# Designing a minibinder against a plastocyanin-like domain

The target is a plastocyanin-like domain-containing protein from Alphaproteobacteria, possibly represented here by a single domain.

Target sequence: MVAANAVDLSLETSLSAAKPLGLRDADITIPLRLGGDMNQYVWSLNGSTWPNPDVLMIKAGQRVVIDMTNHSMMSHPMHLHGHAFQVVAINGQTLNGAVRDTVLVPPMGGVRIAFDADNQGRWALHCHNLFHMMSGMMTEVRYAGVV

Its binding site combines a largely hydrophobic helix, Leu130 to Met134, with strands bearing Tyr41, Ala124 and Met138 and loops bearing His81, His128 and Asn129.

The binder has 86 residues and starts as: VKIVRLRFSARQLDDIDDLIRIITTIRDAIEAALEAAGLSEAEQPKLLAAADIDYEASDGTETSTLRIRTGDEPFVIIVEFSDDAR

Folding the sequences together gives this model.
Amino acid sequence: MVAANAVDLSLETSLSAAKPLGLRDADITIPLRLGGDMNQYVWSLNGSTWPNPDVLMIKAGQRVVIDMTNHSMMSHPMHLHGHAFQVVAINGQTLNGAVRDTVLVPPMGGVRIAFDADNQGRWALHCHNLFHMMSGMMTEVRYAGVV
Amino acid sequence: VKIVRLRFSARQLDDIDDLIRIITTIRDAIEAALEAAGLSEAEQPKLLAAADIDYEASDGTETSTLRIRTGDEPFVIIVEFSDDAR
């Protein structure tokens, strides 16, 4: 059985991207603070919760980096719709990591992901733990000019 | 044991508006279960903090089983995403 916590970061660090993103400086780096209050059971992104998220605005053609930092004691498998991203750092260690759409952010840790903004639309970014997602841990990645 | 099954097409995950409806449906099912058990919204955080979730994935179907432990009767919500609508 594949459990929610079966994603092992040691496996992630050992994988090399078969088709890495080309080397390129980020056009934008977006901080994403994963937070939560176990007493109220509210899980947040940048201090905001669905349905009133802090929408992450990007522009077509950008190399986007999202710098996720987990300020909670729970791991969060973070899932981005519409794009494959490369894991480019884990806990401050730069790597040429796997290209994926989901990555586990460990408790009190950080993961940096990179992708090219080549798929215009409104795309969800959320924790794949359904309890966390429905308790606020969802935002939108929105391209400029899309409503 | 009360069991609620919610089935969605995996294609609904491609659209943010469909995803929002899915989240709302799951939340409403949980709230209904807690209300039926006589539990208030104030009690919900403690129950959610103690709840379990298990994931299973096989050939085109992803299943999340949410278990919320109440006093007399536990609630189980099974959420399925599959390649074909149901």

Every structure and binding outcome described here comes from computational prediction, not measurement. Each variant is compared with the parent sequence, the best design up to that point. Edited residues always belong to the binder, and the residues they contact belong to the target.

## The binder's second strand and neighboring helices

In the starting binder, Arg27 grazes Met134, Pro45 rests on Gln40, and Ile53 lies against Leu130 and Phe131. Consider R27K/P45G/I53L, which is predicted to worsen binding greatly. Lys27 still grazes Met134, Gly45 loses Gln40, and Leu53 trades Leu130 for Asn129. Binder Ala51 and Ile68 also leave Phe131, so poorer burial of that ring may contribute.

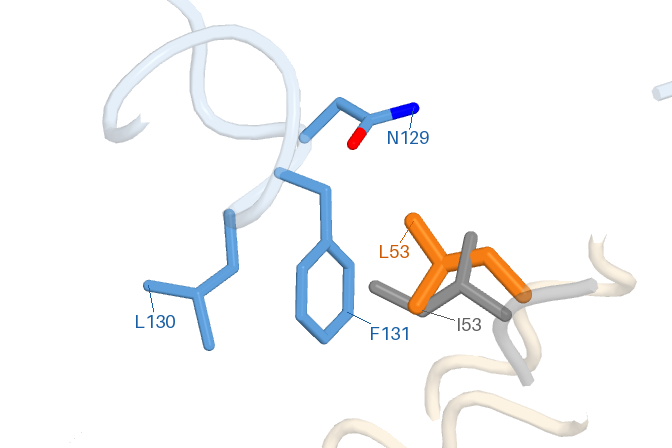
I53L beside target Asn129, Leu130 and Phe131, with the old side chain gray, the new one orange and target residues blue. Only one of the repeated predictions is pictured each time, with dashes for its possible hydrogen bonds; the text counts only contacts that most of the models share.

Binder Ile16 touches Arg122, Ala124, Met138 and Glu140, Leu19 touches Met133 and Met138, and Ile53 meets Leu130 and Phe131. If I16L/L19M/I53E is introduced, binding is expected to improve. In a shifted pose, Leu16 reaches Trp50, Met19 reaches His81 and His126, and Glu53 hydrogen-bonds to Tyr41, Asn129 and His132. A carboxylate plausibly suits these donors, although its effect is not isolated. This variant becomes the parent sequence.

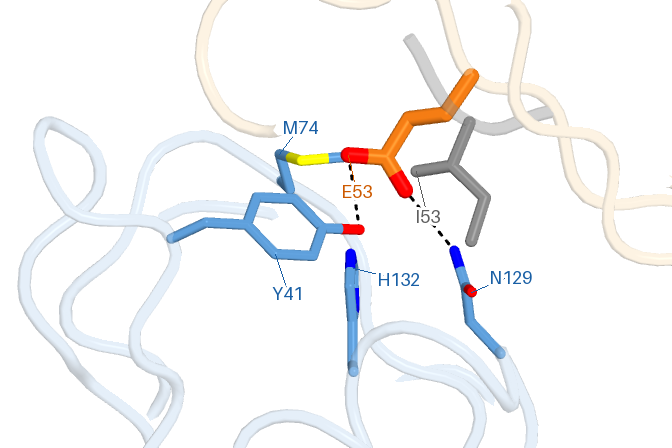
I53E among target Tyr41, Met74, Asn129 and His132, with the old binder laid onto the new pose.

Binder Ile30 now contacts Phe131 and Met134, Ala49 contacts Asn39, and Tyr55 covers Pro77, His128 and Asn129. If edited by I30L/A49L/Y55N, the binder is predicted to bind much less strongly. The pose moves and Leu49 finds Met38 and Tyr41, but Leu30 only brushes Met134 and Asn55 has no lasting partner. Losing the broad tyrosine ring is one likely cost.

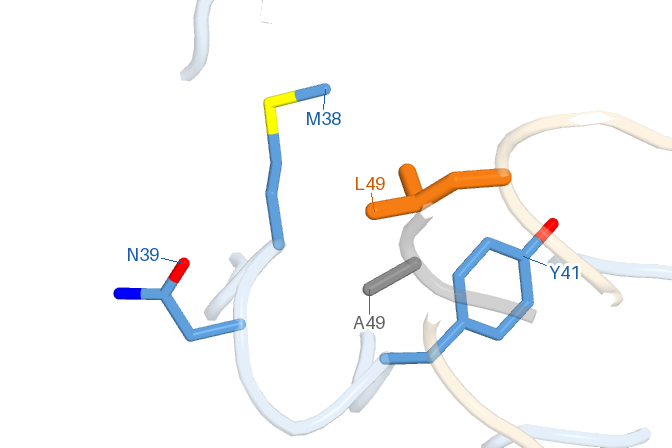
A49L beside target Met38, Asn39 and Tyr41.

## The third strand and the target's histidines

Binder Phe8 and Gln12 make no consistent contact, while Leu66 in the third strand touches Phe131. When F8R/Q12F/L66R is modeled, the complex is destabilized. Arg8 hydrogen-bonds to His81, Arg66 does so to Asn129, and Phe12 skims Trp123. However, the pose shifts and binder Glu53 loses its bond to Tyr41. The new bonds may not repay the cost of drawing arginines out of water.

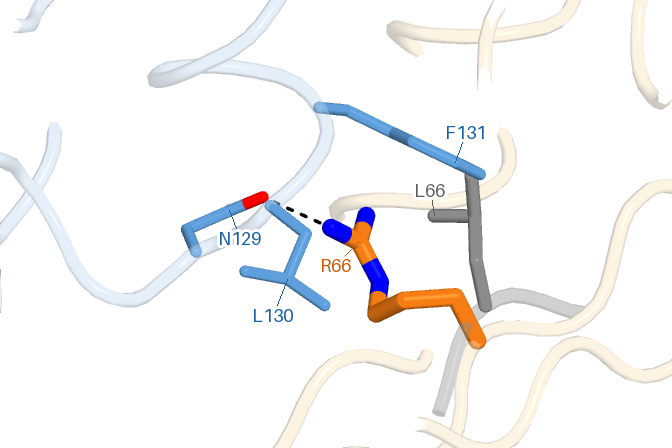
L66R near target Asn129, Leu130 and Phe131, with the old binder laid onto the new pose.

Binder Met19 lies against His81, His126 and Met138, Glu62 hydrogen-bonds to His128, and Leu66 meets Phe131. Consider M19N/E62L/L66K, which worsens predicted binding. Asn19 hydrogen-bonds to His81 and His126, Leu62 touches His128 without bonding, and Lys66 meets Tyr41 and Phe131. Binder Glu53 loses its bond to Asn129, suggesting that the polar gains are offset elsewhere.

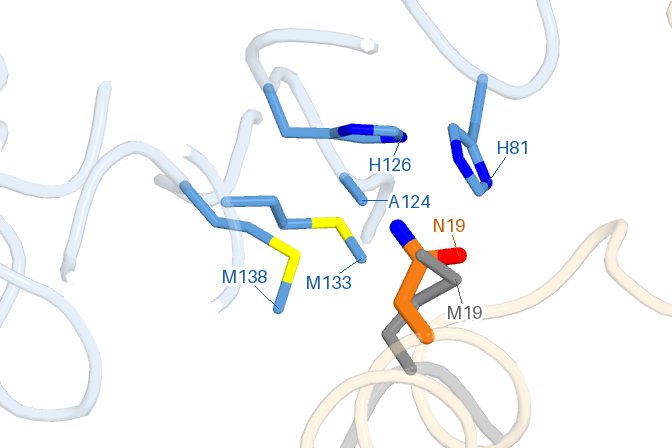
M19N among target His81, Ala124, His126, Met133 and Met138.

Binder Gln12 lacks a steady partner, Ile26 in the first helix contacts Leu130, Phe131 and Met134, and Glu62 bonds to His128. If Q12N/I26N/E62M is introduced, binding is expected to weaken sharply. Asn12 stays unengaged, Asn26 retains only Met134, and Met62 touches His128 without the hydrogen bond. Both the lost nonpolar contact and the lost bond could matter.

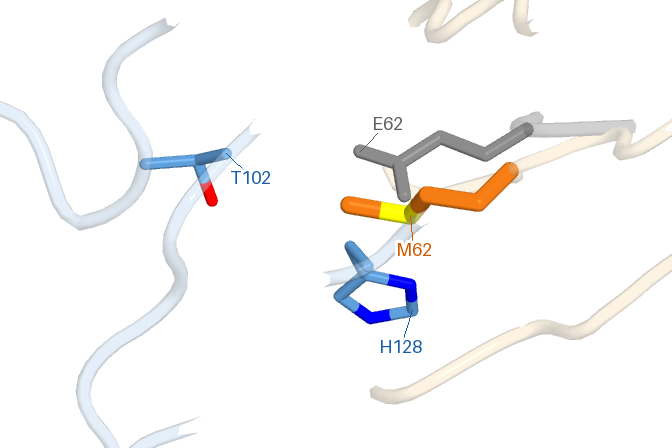
E62M beside target Thr102 and His128.

Binder Leu13 brushes His81, Met19 contacts His81, His126 and Met138, and Leu48 rests on Tyr41. If edited by L13F/M19V/L48F, the binder is predicted to bind about as strongly. In an altered pose, Phe13 meets Gly82, Val19 contacts His81, Ala124 and Met138, and Phe48 adds Phe131. Binder Ile26 leaves Phe131 and Met134, so gains and losses may cancel. The parent sequence is retained.

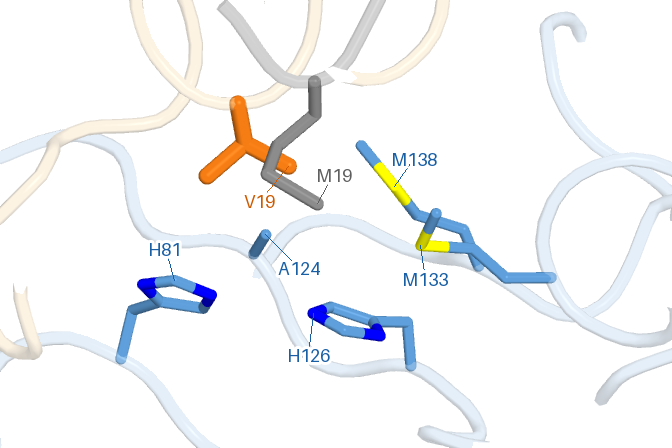
M19V among target His81, Ala124, His126, Met133 and Met138.

## Around target Tyr41, Leu130 and Phe131

In the binder's second helix, Pro45 contacts Gln40 and Leu48 contacts Tyr41; on the third strand, Leu66 contacts Phe131. When P45G/L48M/L66M is modeled, the complex is destabilized. Both methionines preserve the old contacts, and Met66 adds Tyr41, but Gly45 only skims the target. Glycine's flexibility and lack of a side chain may loosen this edge.

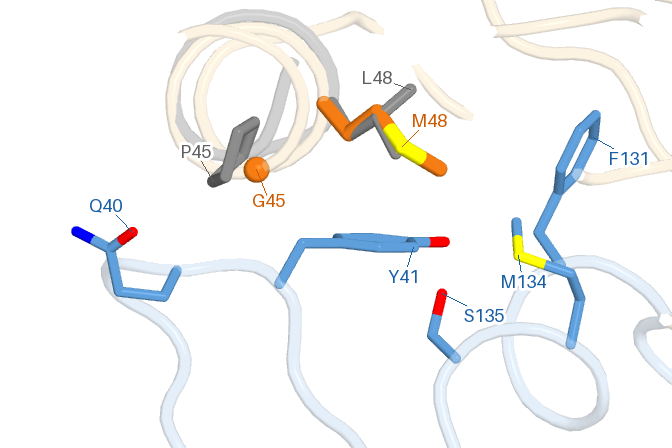
P45G and L48M near target Gln40, Tyr41, Phe131 and Met134.

Binder Ile26 sits against Leu130, Phe131 and Met134, and Pro45 against Gln40. Consider I26V/P45G, which greatly worsens computed binding. Val26 keeps the same partners, while Gly45 again makes only glancing contact. Losing proline may contribute, but the contacts do not explain so large a decline.

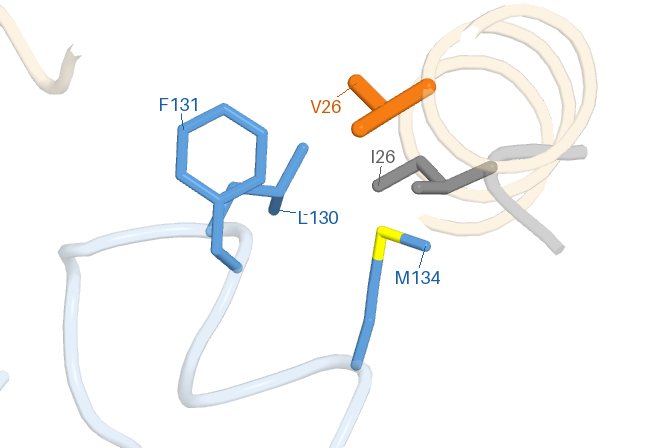
I26V against target Leu130, Phe131 and Met134.

Binder Leu66 touches Phe131, and Val79 in the fourth strand touches both Leu130 and Phe131. If L66M/V79A is introduced, binding is predicted to improve. Met66 spans Tyr41 and Phe131, Ala79 keeps Leu130, and binder Phe8 and Ser64 also reach Leu130. Pairing a longer side chain with a shorter one may seat the target helix better. Both edits enter the parent sequence.

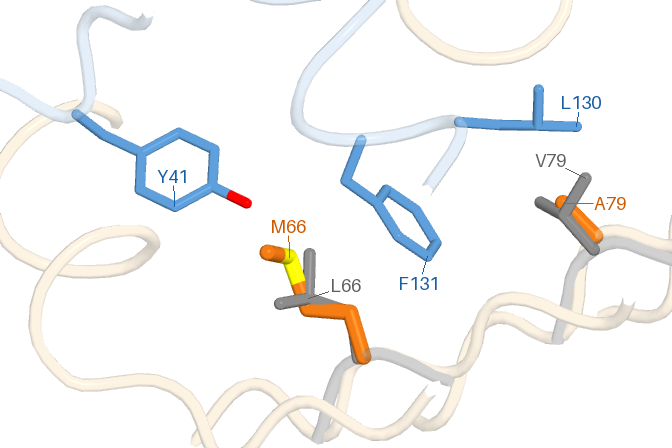
L66M and V79A beside target Tyr41, Leu130 and Phe131.

## The target's His81 and His128 loops

Binder Gln12 now grazes His81, Gly82 and Trp123, while Tyr55 covers Pro77, His128 and Asn129. If edited by Q12R/Y55V, the binder is expected to bind far less strongly. Arg12 finds no stable partner, and Val55 retains only Asn129. Valine seems too short to cover the surface that the ring occupies.

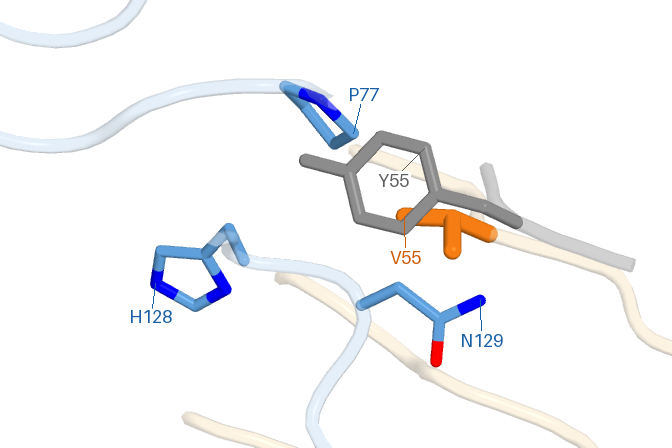
Y55V beside target Pro77, His128 and Asn129.

Binder Leu13 has no persistent contact, Ile20 rests on Trp50, and Phe81 on His128. When L13D/I20G/F81L is modeled, the complex is stabilized. Asp13 and Gly20 touch the target only lightly, while Leu81 keeps His128 and adds Leu130. Binder Arg11 and Gln12 gain backbone hydrogen bonds to His81, and Gln12 also bonds to the backbone of Leu80. The benefit may therefore be indirect, through a better seated binder loop. All three edits are carried forward.

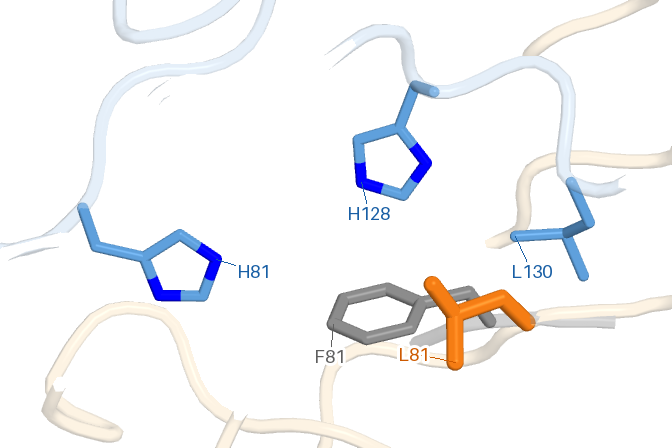
F81L near target His81, His128 and Leu130.

Binder Asp17 forms a salt bridge with Arg122, Glu62 touches His128, and Ile77 touches Phe131. Consider D17E/E62I/I77T, which is predicted to worsen binding severely. Ile62 and Thr77 keep those partners, but Glu17 hardly meets Arg122. The longer acid may misplace its charge, and threonine offers the aromatic ring less hydrophobic surface.

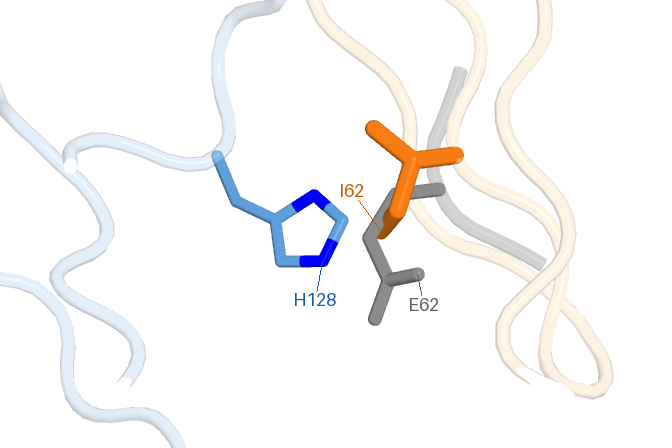
E62I beside target His128.

## The second strand and the surface around target Asn129

Binder Asp13 brushes Trp123, Ile30 contacts Phe131 and Met134, and Glu53 bonds to Tyr41, Asn129 and His132. If D13L/I30W/E53Y is introduced, predicted binding weakens greatly. Leu13 engages His81 and Trp30 adds Tyr41, but Tyr53 merely grazes Asn129. The pose shifts, and binder Arg11 and Gln12 lose their bonds to His81. Added bulk apparently cannot replace these polar interactions.

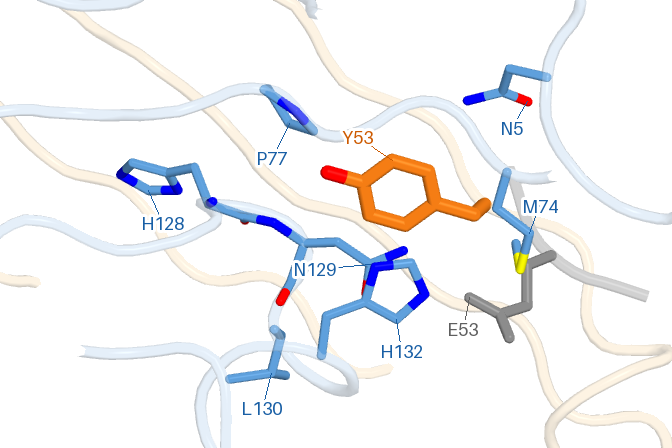
E53Y near target Met74, Pro77, His128, Asn129 and His132.

Binder Pro45 meets Gln40, Tyr55 covers Pro77, His128 and Asn129, and Ser64 hydrogen-bonds to the backbone of Leu130. If edited by P45G/Y55I/S64Q, the binder is predicted to bind much more weakly. Gln64 adds a bond to the backbone of His128, but Ile55 contacts only Phe131 and Gly45 leaves Gln40. The lost packing probably outweighs the added bond.

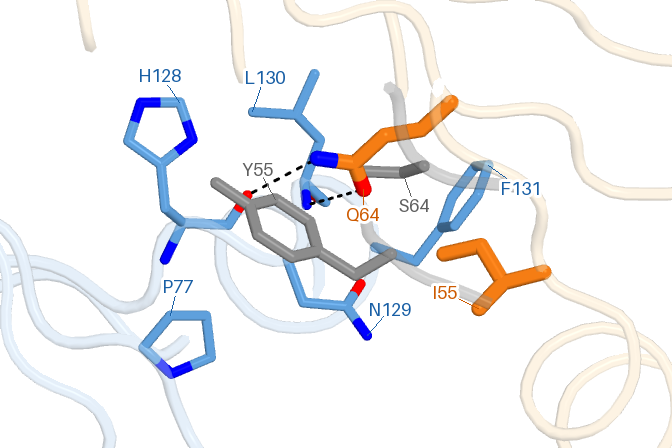
S64Q and Y55I among target Pro77, His128, Asn129, Leu130 and Phe131.

## The first helix and the surface around target Met138

Binder Ile23 nestles among Trp50, Met133, Met134 and Met138, while Tyr55 lies across Pro77, His128 and Asn129. When I23A/Y55V is modeled, the complex is destabilized. The pose changes, leaving Ala23 with only Met134 and Val55 with only Asn129. Both smaller side chains probably leave space unfilled.

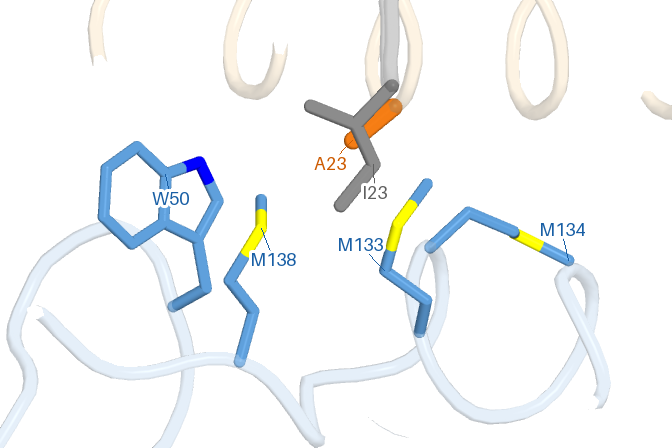
I23A among target Trp50, Met133, Met134 and Met138.

In the parent sequence, Ile23 fills that same nonpolar patch and Glu53 bonds to Tyr41, Asn129 and His132. Consider I23A/E53M, which is expected to worsen binding. Ala23 only skims Met133 and Met138, and Met53 rests on Met74 and Phe131 without glutamate's hydrogen bonds. Either loss could account for the result.

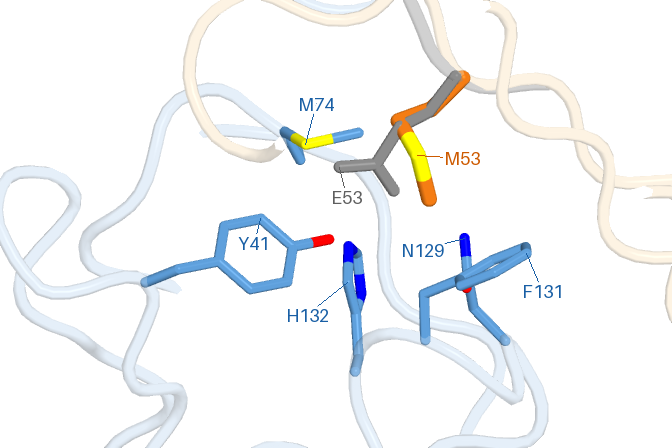
E53M among target Tyr41, Met74, Asn129, Phe131 and His132.

Binder Met19 contacts His81, Ala124, His126 and Met138, and the terminal Arg86 forms a salt bridge with Asp101. If M19K/R86E is introduced, binding is predicted to weaken drastically. The binder cannot be placed reliably, so its new contacts are unknown. Burying lysine's charge and setting glutamate beside target Asp101 are both plausible penalties.

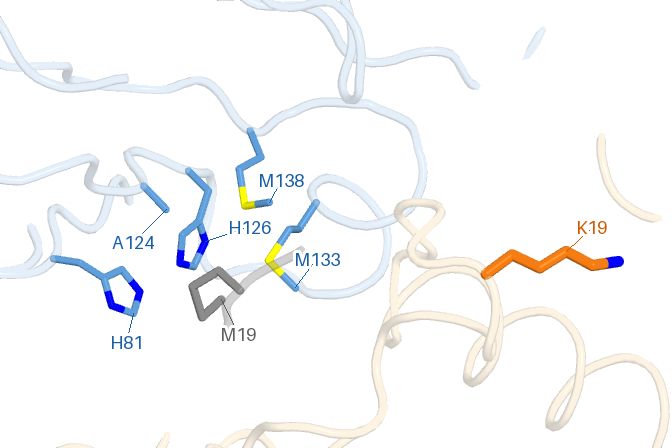
M19K near target His81, Ala124, His126 and Met138, with the variant laid onto the pose of the parent sequence.

## The whole interface

The best design combines I16L/L19M/I53E, L66M/V79A and L13D/I20G/F81L. Its predicted binding is far better than that of the starting binder, and its interface is modeled with confidence.

Final sequence: VKIVRLRFSARQDDDLDDMGRIITTIRDAIEAALEAAGLSEAEQPKLLAAADEDYEASDGTETSTMRIRTGDEPFVIIAELSDDAR

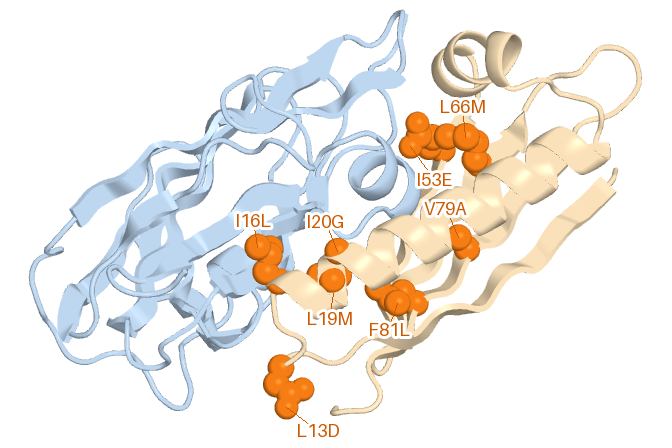
The final complex, with the target pale blue, the binder pale orange and side chains that differ from the start as orange spheres.

Because every variant combines edits, preferences at single positions remain inferences. The predictions favor a hydrophobic face on the binder's first helix: Leu16, Met19 and Ile23 over target Trp50, Ala124 and Met138, with Ile26 and Ile30 against the target helix. On the binder's strands, nonpolar Met66, Ile77, Leu81 and a small Ala79 accommodate target Leu130 and Phe131.

Around this core, they favor a carboxylate at binder position 53 for target Tyr41, Asn129 and His132, a tyrosine at 55 across target Pro77, His128 and Asn129, and a proline at 45 against target Gln40. Binder Asp17 and Arg86 supply charges complementary to target Arg122 and Asp101, while the loop around binder Gln12 offers its backbone to target His81.

The predictions disfavor variants that shrink binder positions 23, 26 or 55, put glycine at 45, replace the glutamates at 53 or 62, or bring positive charge to 19 or 66. Extra hydrogen bonds appear to help only when the hydrophobic core and the existing polar anchors stay largely in place.